Scientist: A tryptophan near the start of the target chain stands out, with several binder strands gathered around it. The target is an Actinomycetota protein containing a resuscitation-promoting factor core lysozyme-like domain, and the binder is an 88-residue minibinder.

Target: MKRWVLCAALLATTLVLSGCTREEILFFDSVTASTRDALNDDQLYRLRACESEDNYQALNATGSYRGAYQFDFRTWNDVASRHFPWLVGVDPAVAEPYWQDSMTRALFSERGRQPWPVCGRRI

Starting binder: QEYRLSAEEFKKLPDEEQVKIIIRSVLENTDEVELLYFTKLGDRTTFVVKKGDEKWVFMIVGDEVLVMKSPIGSSKFALKRIPLSEVQ

A model of the two together, with the target as the first chain:
């Protein structure tokens, strides 16, 4: 009876493994592995603290930059299409913290600190 | 029994044929199906379709296809794995 399993990383601390099988967890580990070392957890924290005051739902004044790391839709969709295709078309501020962190590691692996000209200098 | 291609034989098919076979096998009908994009990264082949209100992600890895479906705009998904030998 395992035709479809709801799997979501809803919160970093409480719902990360809700409905996920071992195979799904291994898949997430596999798809994030190549970019995991782009930023460690301390660097990620410093970046999102600077960008959004650690607010995964943050919007800037115009709403063009969204989430903890202040992605715009164009950058989000472009990076997601290469690394995490299920995130294409998702609002960066709505994606689970796990995926916002993963997208940030992926973007940094491609472009370093250039997407964050102010806060990237502080990590 | 009906003869099916092995995973190795399946992966030798042209990409367009692999996509068509997988879509027809998994979605049961192709009404309102639109291929959004196709990409390869390392040993993964990924393609994404829109079907009505849903986004369907297909990832071919090794001998399996990983299938994810979700409402448009959602990062939550239902997931299953299907052997390539069974998608035909």
């Amino acid at each position: 009876m395992k035709r479809w399993v709801l799997c979501a990383a809803l919160l970093a601390t409480t719902l990360v493994l809700s409905g996920c099988t071992r195979e799904e967890i291994l898949f997430f580990d596999s798809v994030t592995a190549s970019t995991r070392d782009a930023l460690n957890d301390d660097q990620l924290y410093r970046l999102r603290a600077c960008e959004s005051e650690d607010n995964y739902q943050a919007l800037n004044a115009t709403g063009s930059y969204r989430g903890a790391y202040q992605f715009d839709f164009r950058t989000w969709n472009d990076v997601a299409s290469r690394h995490f295709p299920w995130l294409v078309g998702v609002d960066p501020a709505v994606a689970e913290p796990y995926w916002q962190d993963s997208m940030t590691r992926a973007l940094f692996s491609e472009r370093g600190r250039q997407p964050w000209p102010v806060c990237g200098r502080r990590i | 029994q009906e003869y099916r291609l092995s995973a190795e034989e399946f992966k030798k098919l042209p990409d367009e044929e692999q996509v068509k076979i997988i879509i027809r096998s998994v979605l049961e009908n192709t009404d309102e199906v639109e291929l959004l994009y196709f990409t390869k990264l390392g040993d993964r082949t990924t393609f994404v379709v829109k079907k009505g209100d849903e986004k369907w992600v297909f990832m071919i890895v090794g001998d399996e296809v990983l299938v994810m479906k979700s409402p448009i705009g959602s990062s939550k998904f239902a997931l299953k794995r299907i052997p390539l030998s069974e998608v035909q």

Colleague: That is the target's Trp4, on a stretch that pairs with the binder's fifth strand. Every structure here is predicted, and each verdict on binding is calculated from those models, not measured.

Scientist: What does the binder replacement Ala78Glu do in that strand?

Colleague: It scores level with the starting design, our current lead. Glutamate keeps alanine's contact with the target's Trp4 and reaches Leu6 too, without evident benefit.

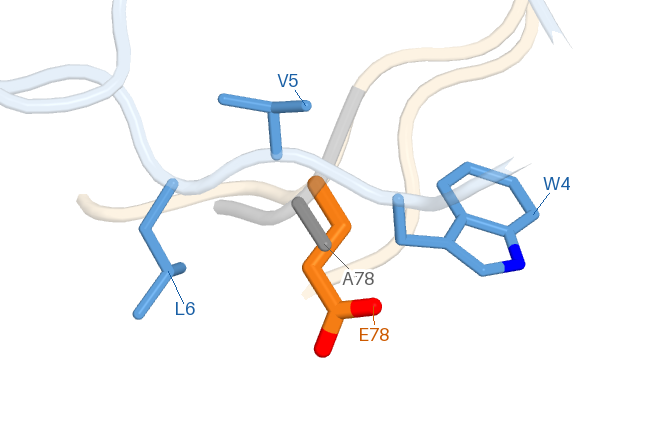
Ala78Glu with target Trp4, Val5 and Leu6, showing the old side chain in gray, the new in orange and target residues in blue. In every panel, a dashed line is a polar contact in that particular model; only those that persist from model to model count as bonds in the text.

Scientist: And Met59His, in the third strand?

Colleague: Predicted affinity is about the same. Histidine still touches the target's Phe27, adds Val31 and hydrogen-bonds to Ser30. However, the pose shifts, and contacts gained and lost elsewhere may cancel out.

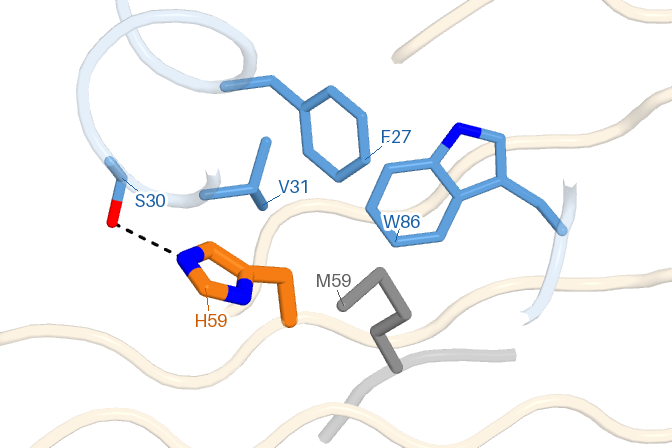
Met59His with target Phe27, Ser30, Val31 and Trp86.

Scientist: How does Tyr37Met fare in the first strand?

Colleague: It brings no predicted gain or loss. Tyrosine lies against the target's Ser81, Pro85 and Val88 and hydrogen-bonds to the Pro85 backbone. Methionine retains only Ser81, though new contacts elsewhere, with target Arg82 and Cys7, may compensate.

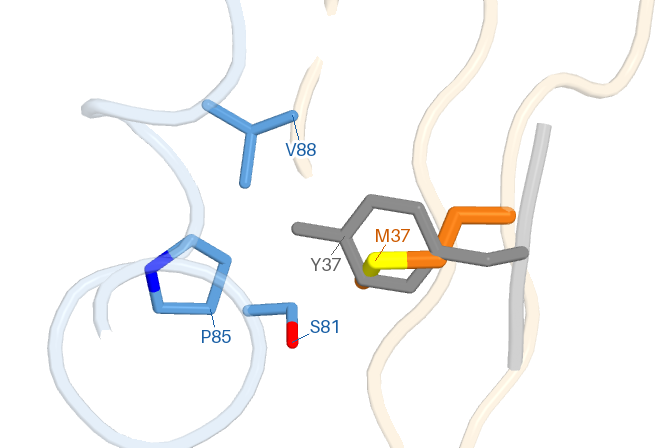
Tyr37Met with target Ser81, Pro85 and Val88.

Scientist: What about Leu66Glu, in the fourth strand?

Colleague: The variant scores alongside the current lead. Both side chains meet the target's Phe27, which suggests this spot is exposed enough to accept a charge.

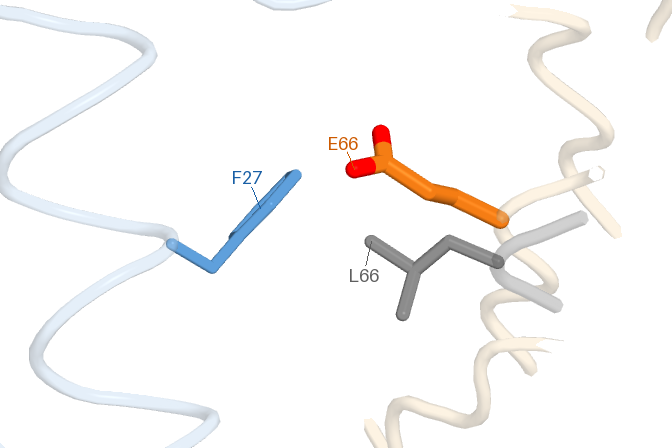
Leu66Glu with target Phe27.

Scientist: What comes of Ala78Met?

Colleague: It is expected neither to help nor to hurt. Like glutamate, methionine extends from the target's Trp4 to Leu6, so charged and greasy side chains look interchangeable here.

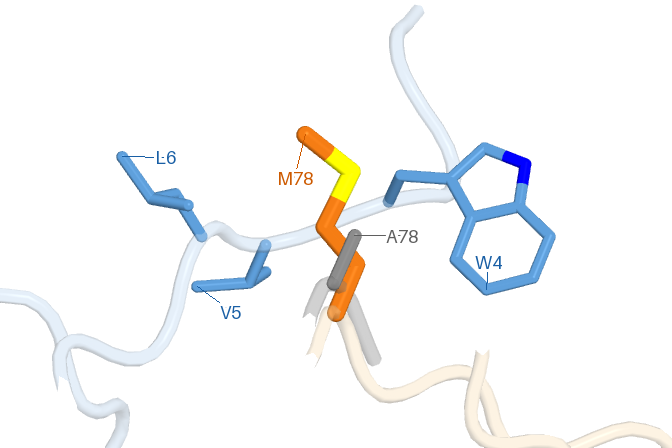
Ala78Met with target Trp4, Val5 and Leu6.

Scientist: And Trp56Val, in the third strand?

Colleague: Predicted binding hardly moves. The binder's tryptophan rests against the target's Trp4, while the smaller valine has no consistent partner on the target. That ring contact seems dispensable in this design.

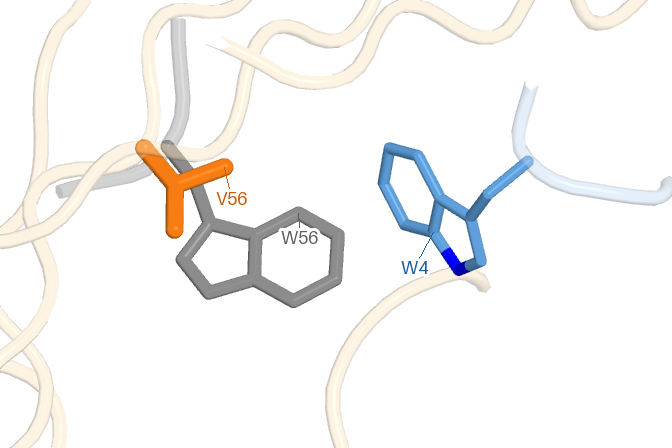
Trp56Val with target Trp4.

Scientist: Next door, what does Lys55Glu do?

Colleague: It is predicted to diminish binding. Lysine leans on the target's Trp86 and hydrogen-bonds to the backbone of Trp86 and Val88. Glutamate cannot donate such bonds to carbonyl oxygens, a plausible cause, but the variant has no reliable docked model to inspect.

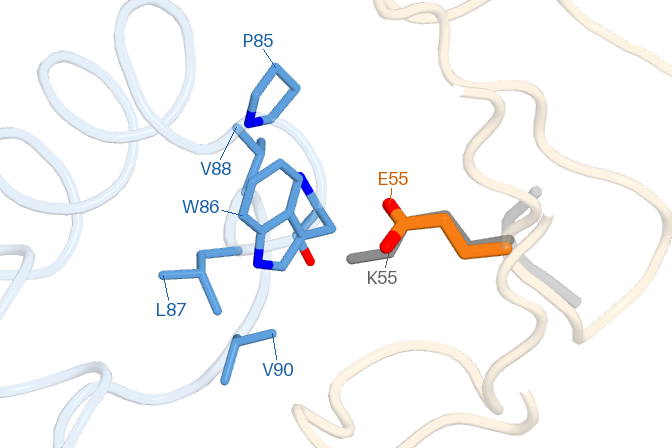
Lys55Glu with target Pro85, Trp86, Leu87, Val88 and Val90.

Scientist: How about Thr46Phe, in the second strand?

Colleague: It scores below the current lead. Threonine sits against the target's Pro85, where a bulky ring may not fit. That remains a guess, since this variant's placement is too uncertain to read contacts from.

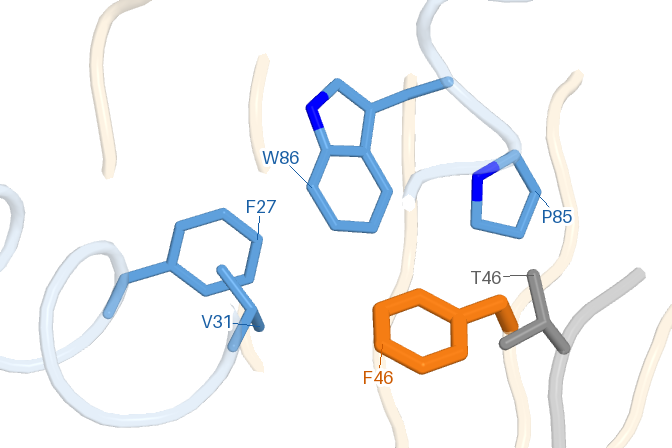
Thr46Phe with target Phe27, Val31, Pro85 and Trp86.

Scientist: What happens with Leu79Phe, in the fifth strand?

Colleague: Predicted affinity stays roughly where it is. Leucine touches the target's Glu24 and pairs backbone to backbone with Val5. Phenylalanine spreads across Glu23, Glu24 and Phe27 but loses that pairing, perhaps an even trade.

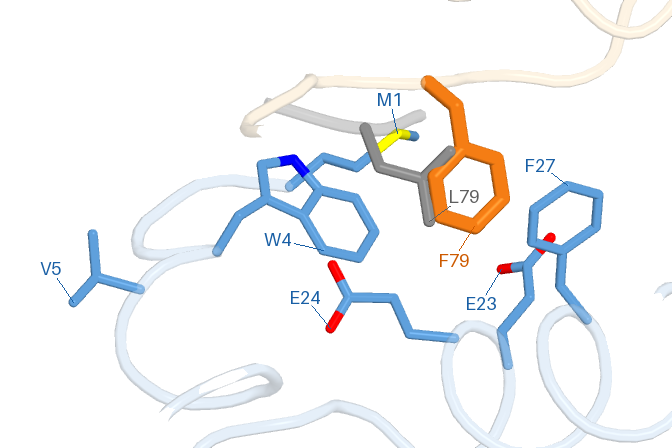
Leu79Phe with target Val5, Glu23, Glu24 and Phe27.

Scientist: And Tyr37Gln?

Colleague: It ties with the current lead. Glutamine gives up the target's Pro85 and Val88, staying against Ser81 and hydrogen-bonding to its backbone. As with methionine, the aromatic ring appears optional.

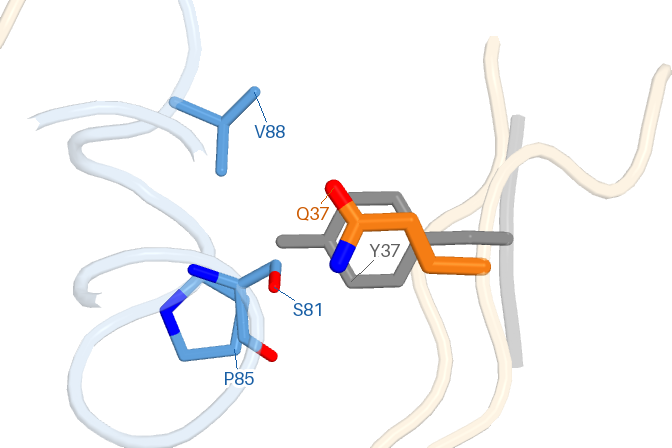
Tyr37Gln with target Ser81, Pro85 and Val88.

Scientist: What does Lys80Arg do in the fifth strand?

Colleague: Binding is predicted to be essentially unchanged. Lysine lies along the target's Trp4 and arginine makes no lasting contact, so that interaction probably contributes little.

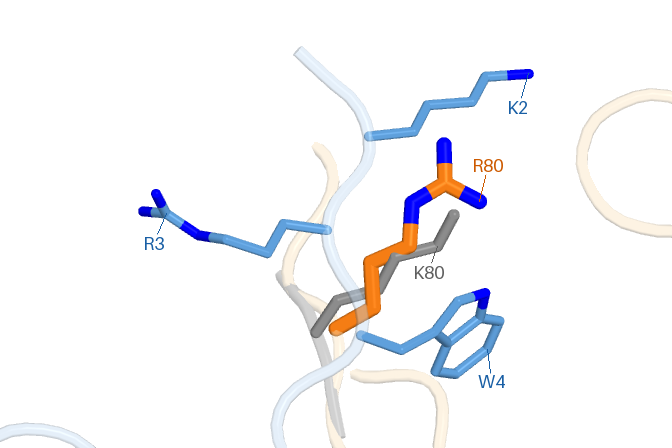
Lys80Arg with target Lys2, Arg3 and Trp4.

Scientist: What about Met68Phe, in the fourth strand?

Colleague: It gives a large predicted gain and becomes the current lead. Methionine touches the target's Phe27 and Trp86, whereas phenylalanine contacts Phe28 and Trp86. A rigid ring probably fills this aromatic patch better than a flexible chain. Elsewhere, binder Thr39 gains a hydrogen bond to the target's Ser81 backbone and a contact with Arg82, and binder Met59 reaches target Pro85.

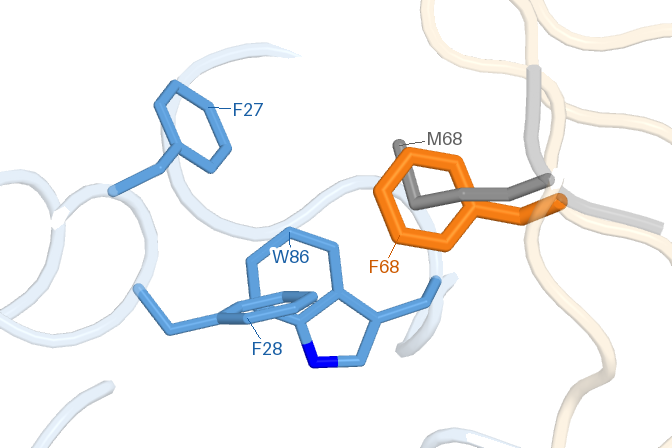
Met68Phe with target Phe27, Phe28 and Trp86.

Scientist: With Phe68 in place, how does Thr39Leu fare in the first strand?

Colleague: It scores far below the current lead. Leucine keeps the target's Arg82 but loses both the contact and the hydrogen bond with Ser81. The pose shifts, and binder Phe68 slips from target Phe28 to Phe27. Threonine's small size and hydroxyl probably help hold the arrangement together.

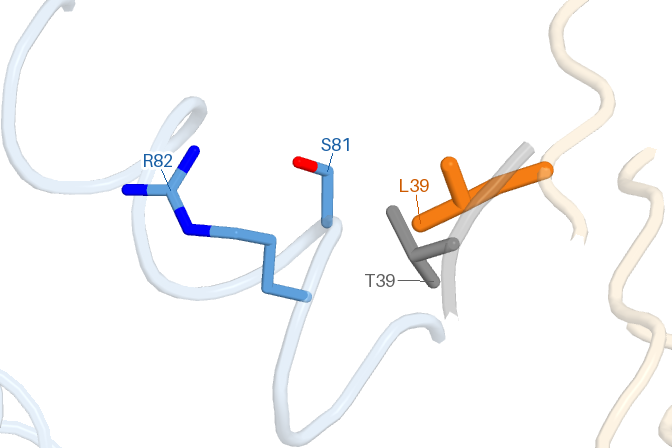
Thr39Leu with target Ser81 and Arg82.

Scientist: And Leu66Trp?

Colleague: It is predicted to boost binding, so the current lead now carries both Trp66 and Phe68. Tryptophan keeps leucine's contact with the target's Phe27 and extends to Glu24. Salt bridges also appear from binder Arg81 to target Glu24 and from binder Lys76 to target Glu96, with Lys76 touching target Ala8 too. Since glutamate here is neutral in the starting design, the benefit may come from the ring's breadth more than from greasiness alone.

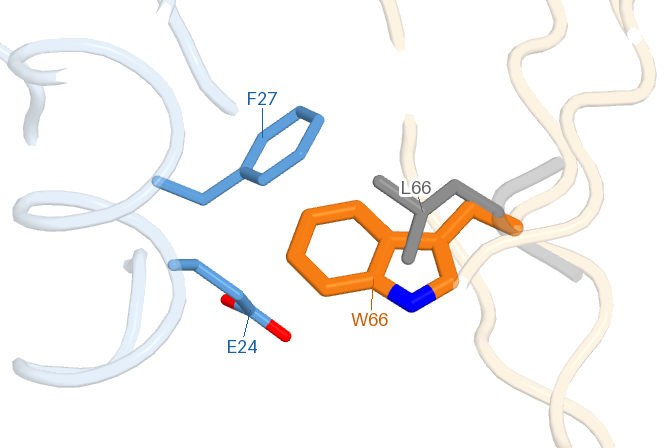
Leu66Trp with target Glu24 and Phe27.

Scientist: What does Ser75Ala do in the loop before the fifth strand?

Colleague: It scores on a par with the current lead. Alanine keeps the target's Val90 but loses serine's hydrogen bond to Glu96, and the salt bridge from binder Lys76 goes too. Those polar links seem to add little.

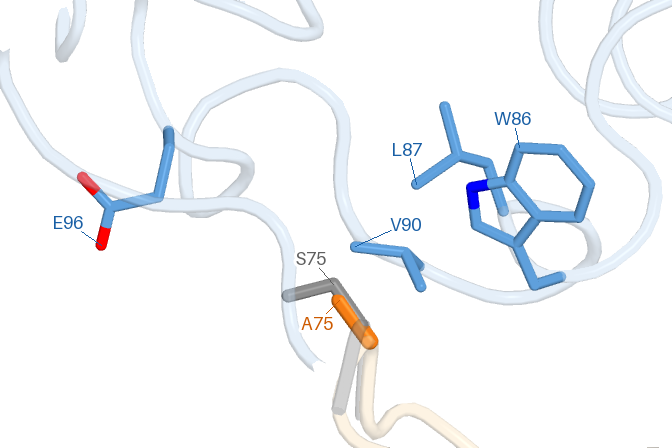
Ser75Ala with target Trp86, Leu87, Val90 and Glu96.

Scientist: How does Ala78Met fare on this current lead?

Colleague: Again, predicted affinity is much the same. Methionine adds the target's Val5 and Leu6 to alanine's Trp4 contact, but touching more surface earns nothing here.

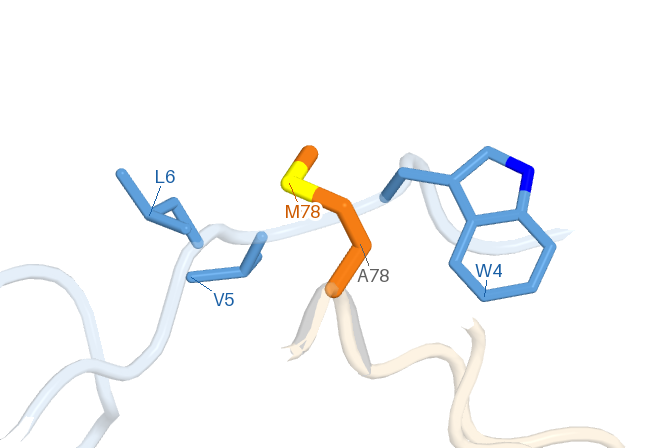
Ala78Met with target Trp4, Val5 and Leu6.

Scientist: What about Lys69Phe, in the fourth strand?

Colleague: It is expected to hurt. Both side chains touch the target's Trp4, so the local contacts don't explain it. Elsewhere, binder Lys55 stops resting on target Trp86 and binder Lys76 leaves target Ala8, which may reflect a subtly poorer fit.

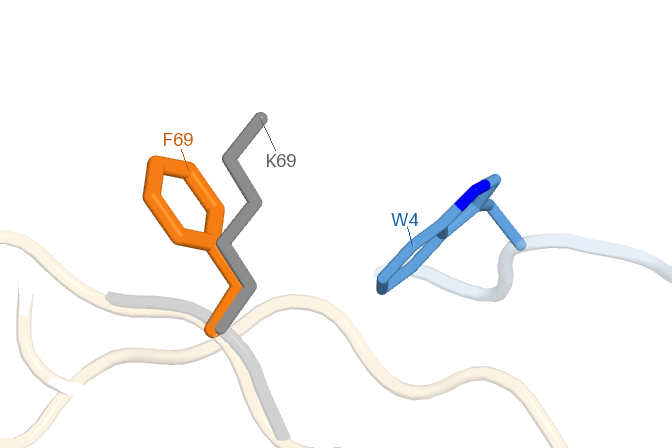
Lys69Phe with target Trp4.

Scientist: And Trp56Arg?

Colleague: Predicted affinity is much lower. Arginine drops the contact with the target's Trp4, and binder Lys55 no longer rests on target Val88. Valine also drops Trp4, without penalty, so that alone is an unconvincing cause. Positive charge near the target's Lys2 and Arg3 may be unwelcome, or this current lead may depend more on Trp56 than the starting design does.

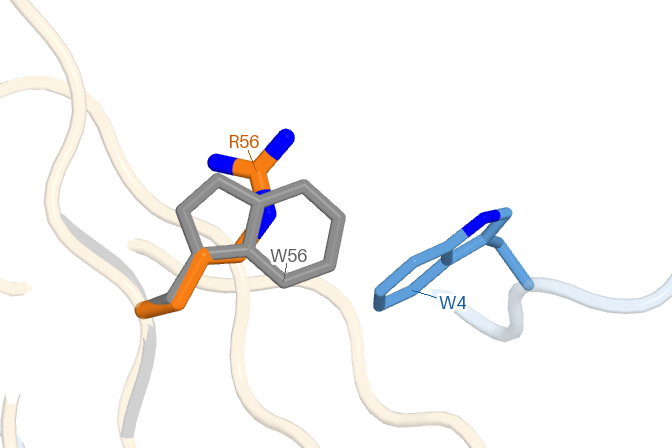
Trp56Arg with target Trp4.

Scientist: What comes of Ala78Ile?

Colleague: The prediction shows no real change. Isoleucine touches the target's Trp4 just as alanine does. Binder Lys55 and Lys76 lose their packing against target Val88 and Ala8 at no apparent cost, which cautions against blaming those losses in other variants.

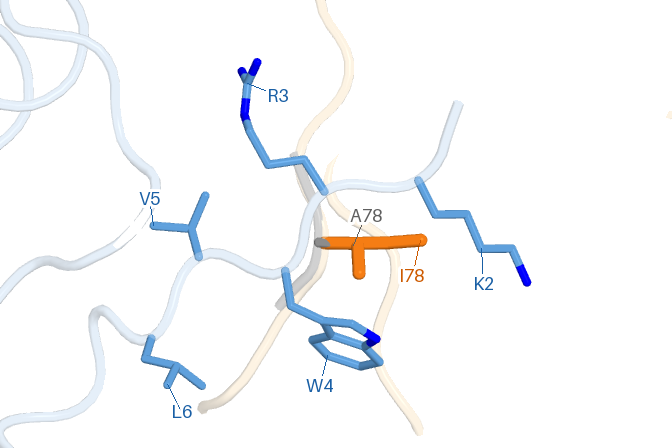
Ala78Ile with target Lys2, Arg3, Trp4, Val5 and Leu6.

Scientist: Which design comes out best overall?

Colleague: The one combining Met68Phe and Leu66Trp. It scores far above the starting design, and its interface is modelled with confidence.

Final binder: QEYRLSAEEFKKLPDEEQVKIIIRSVLENTDEVELLYFTKLGDRTTFVVKKGDEKWVFMIVGDEVWVFKSPIGSSKFALKRIPLSEVQ

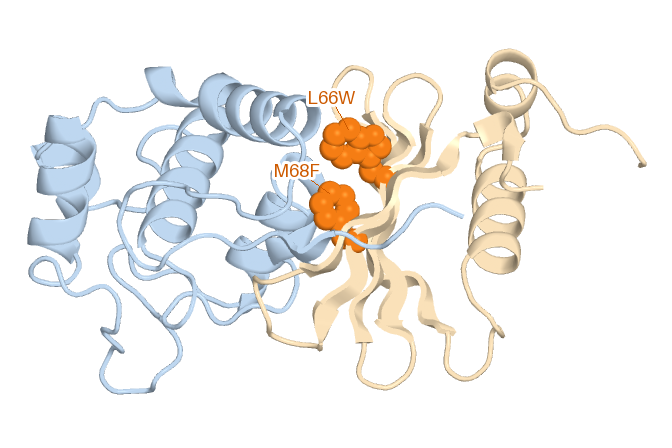
The whole final complex, with the target pale blue, the binder pale orange and side chains that differ from the start as orange spheres.

Scientist: So what does this target want from a binder?

Colleague: The predictions favor aromatic side chains on the binder's fourth strand: Phe68 against the target's Phe28 and Trp86, and Trp66 over its Glu24 and Phe27. They also favor hydrogen-bond donors facing the target's backbone, with binder Thr39 at Ser81 and binder Lys55 at Trp86 and Val88, plus a small residue like binder Thr46 against target Pro85. In the final model, binder Phe77 and Leu79 pair with the backbone of target Cys7 and Val5.

Binder positions 37 and 78 accept varied side chains, and extra contacts at 78 bring no predicted reward. Around the target's Trp4, the predictions favor keeping binder Lys69 and Trp56. The binder replacements they argue against are leucine at 39, phenylalanine at 46 or 69, glutamate at 55 and arginine at 56.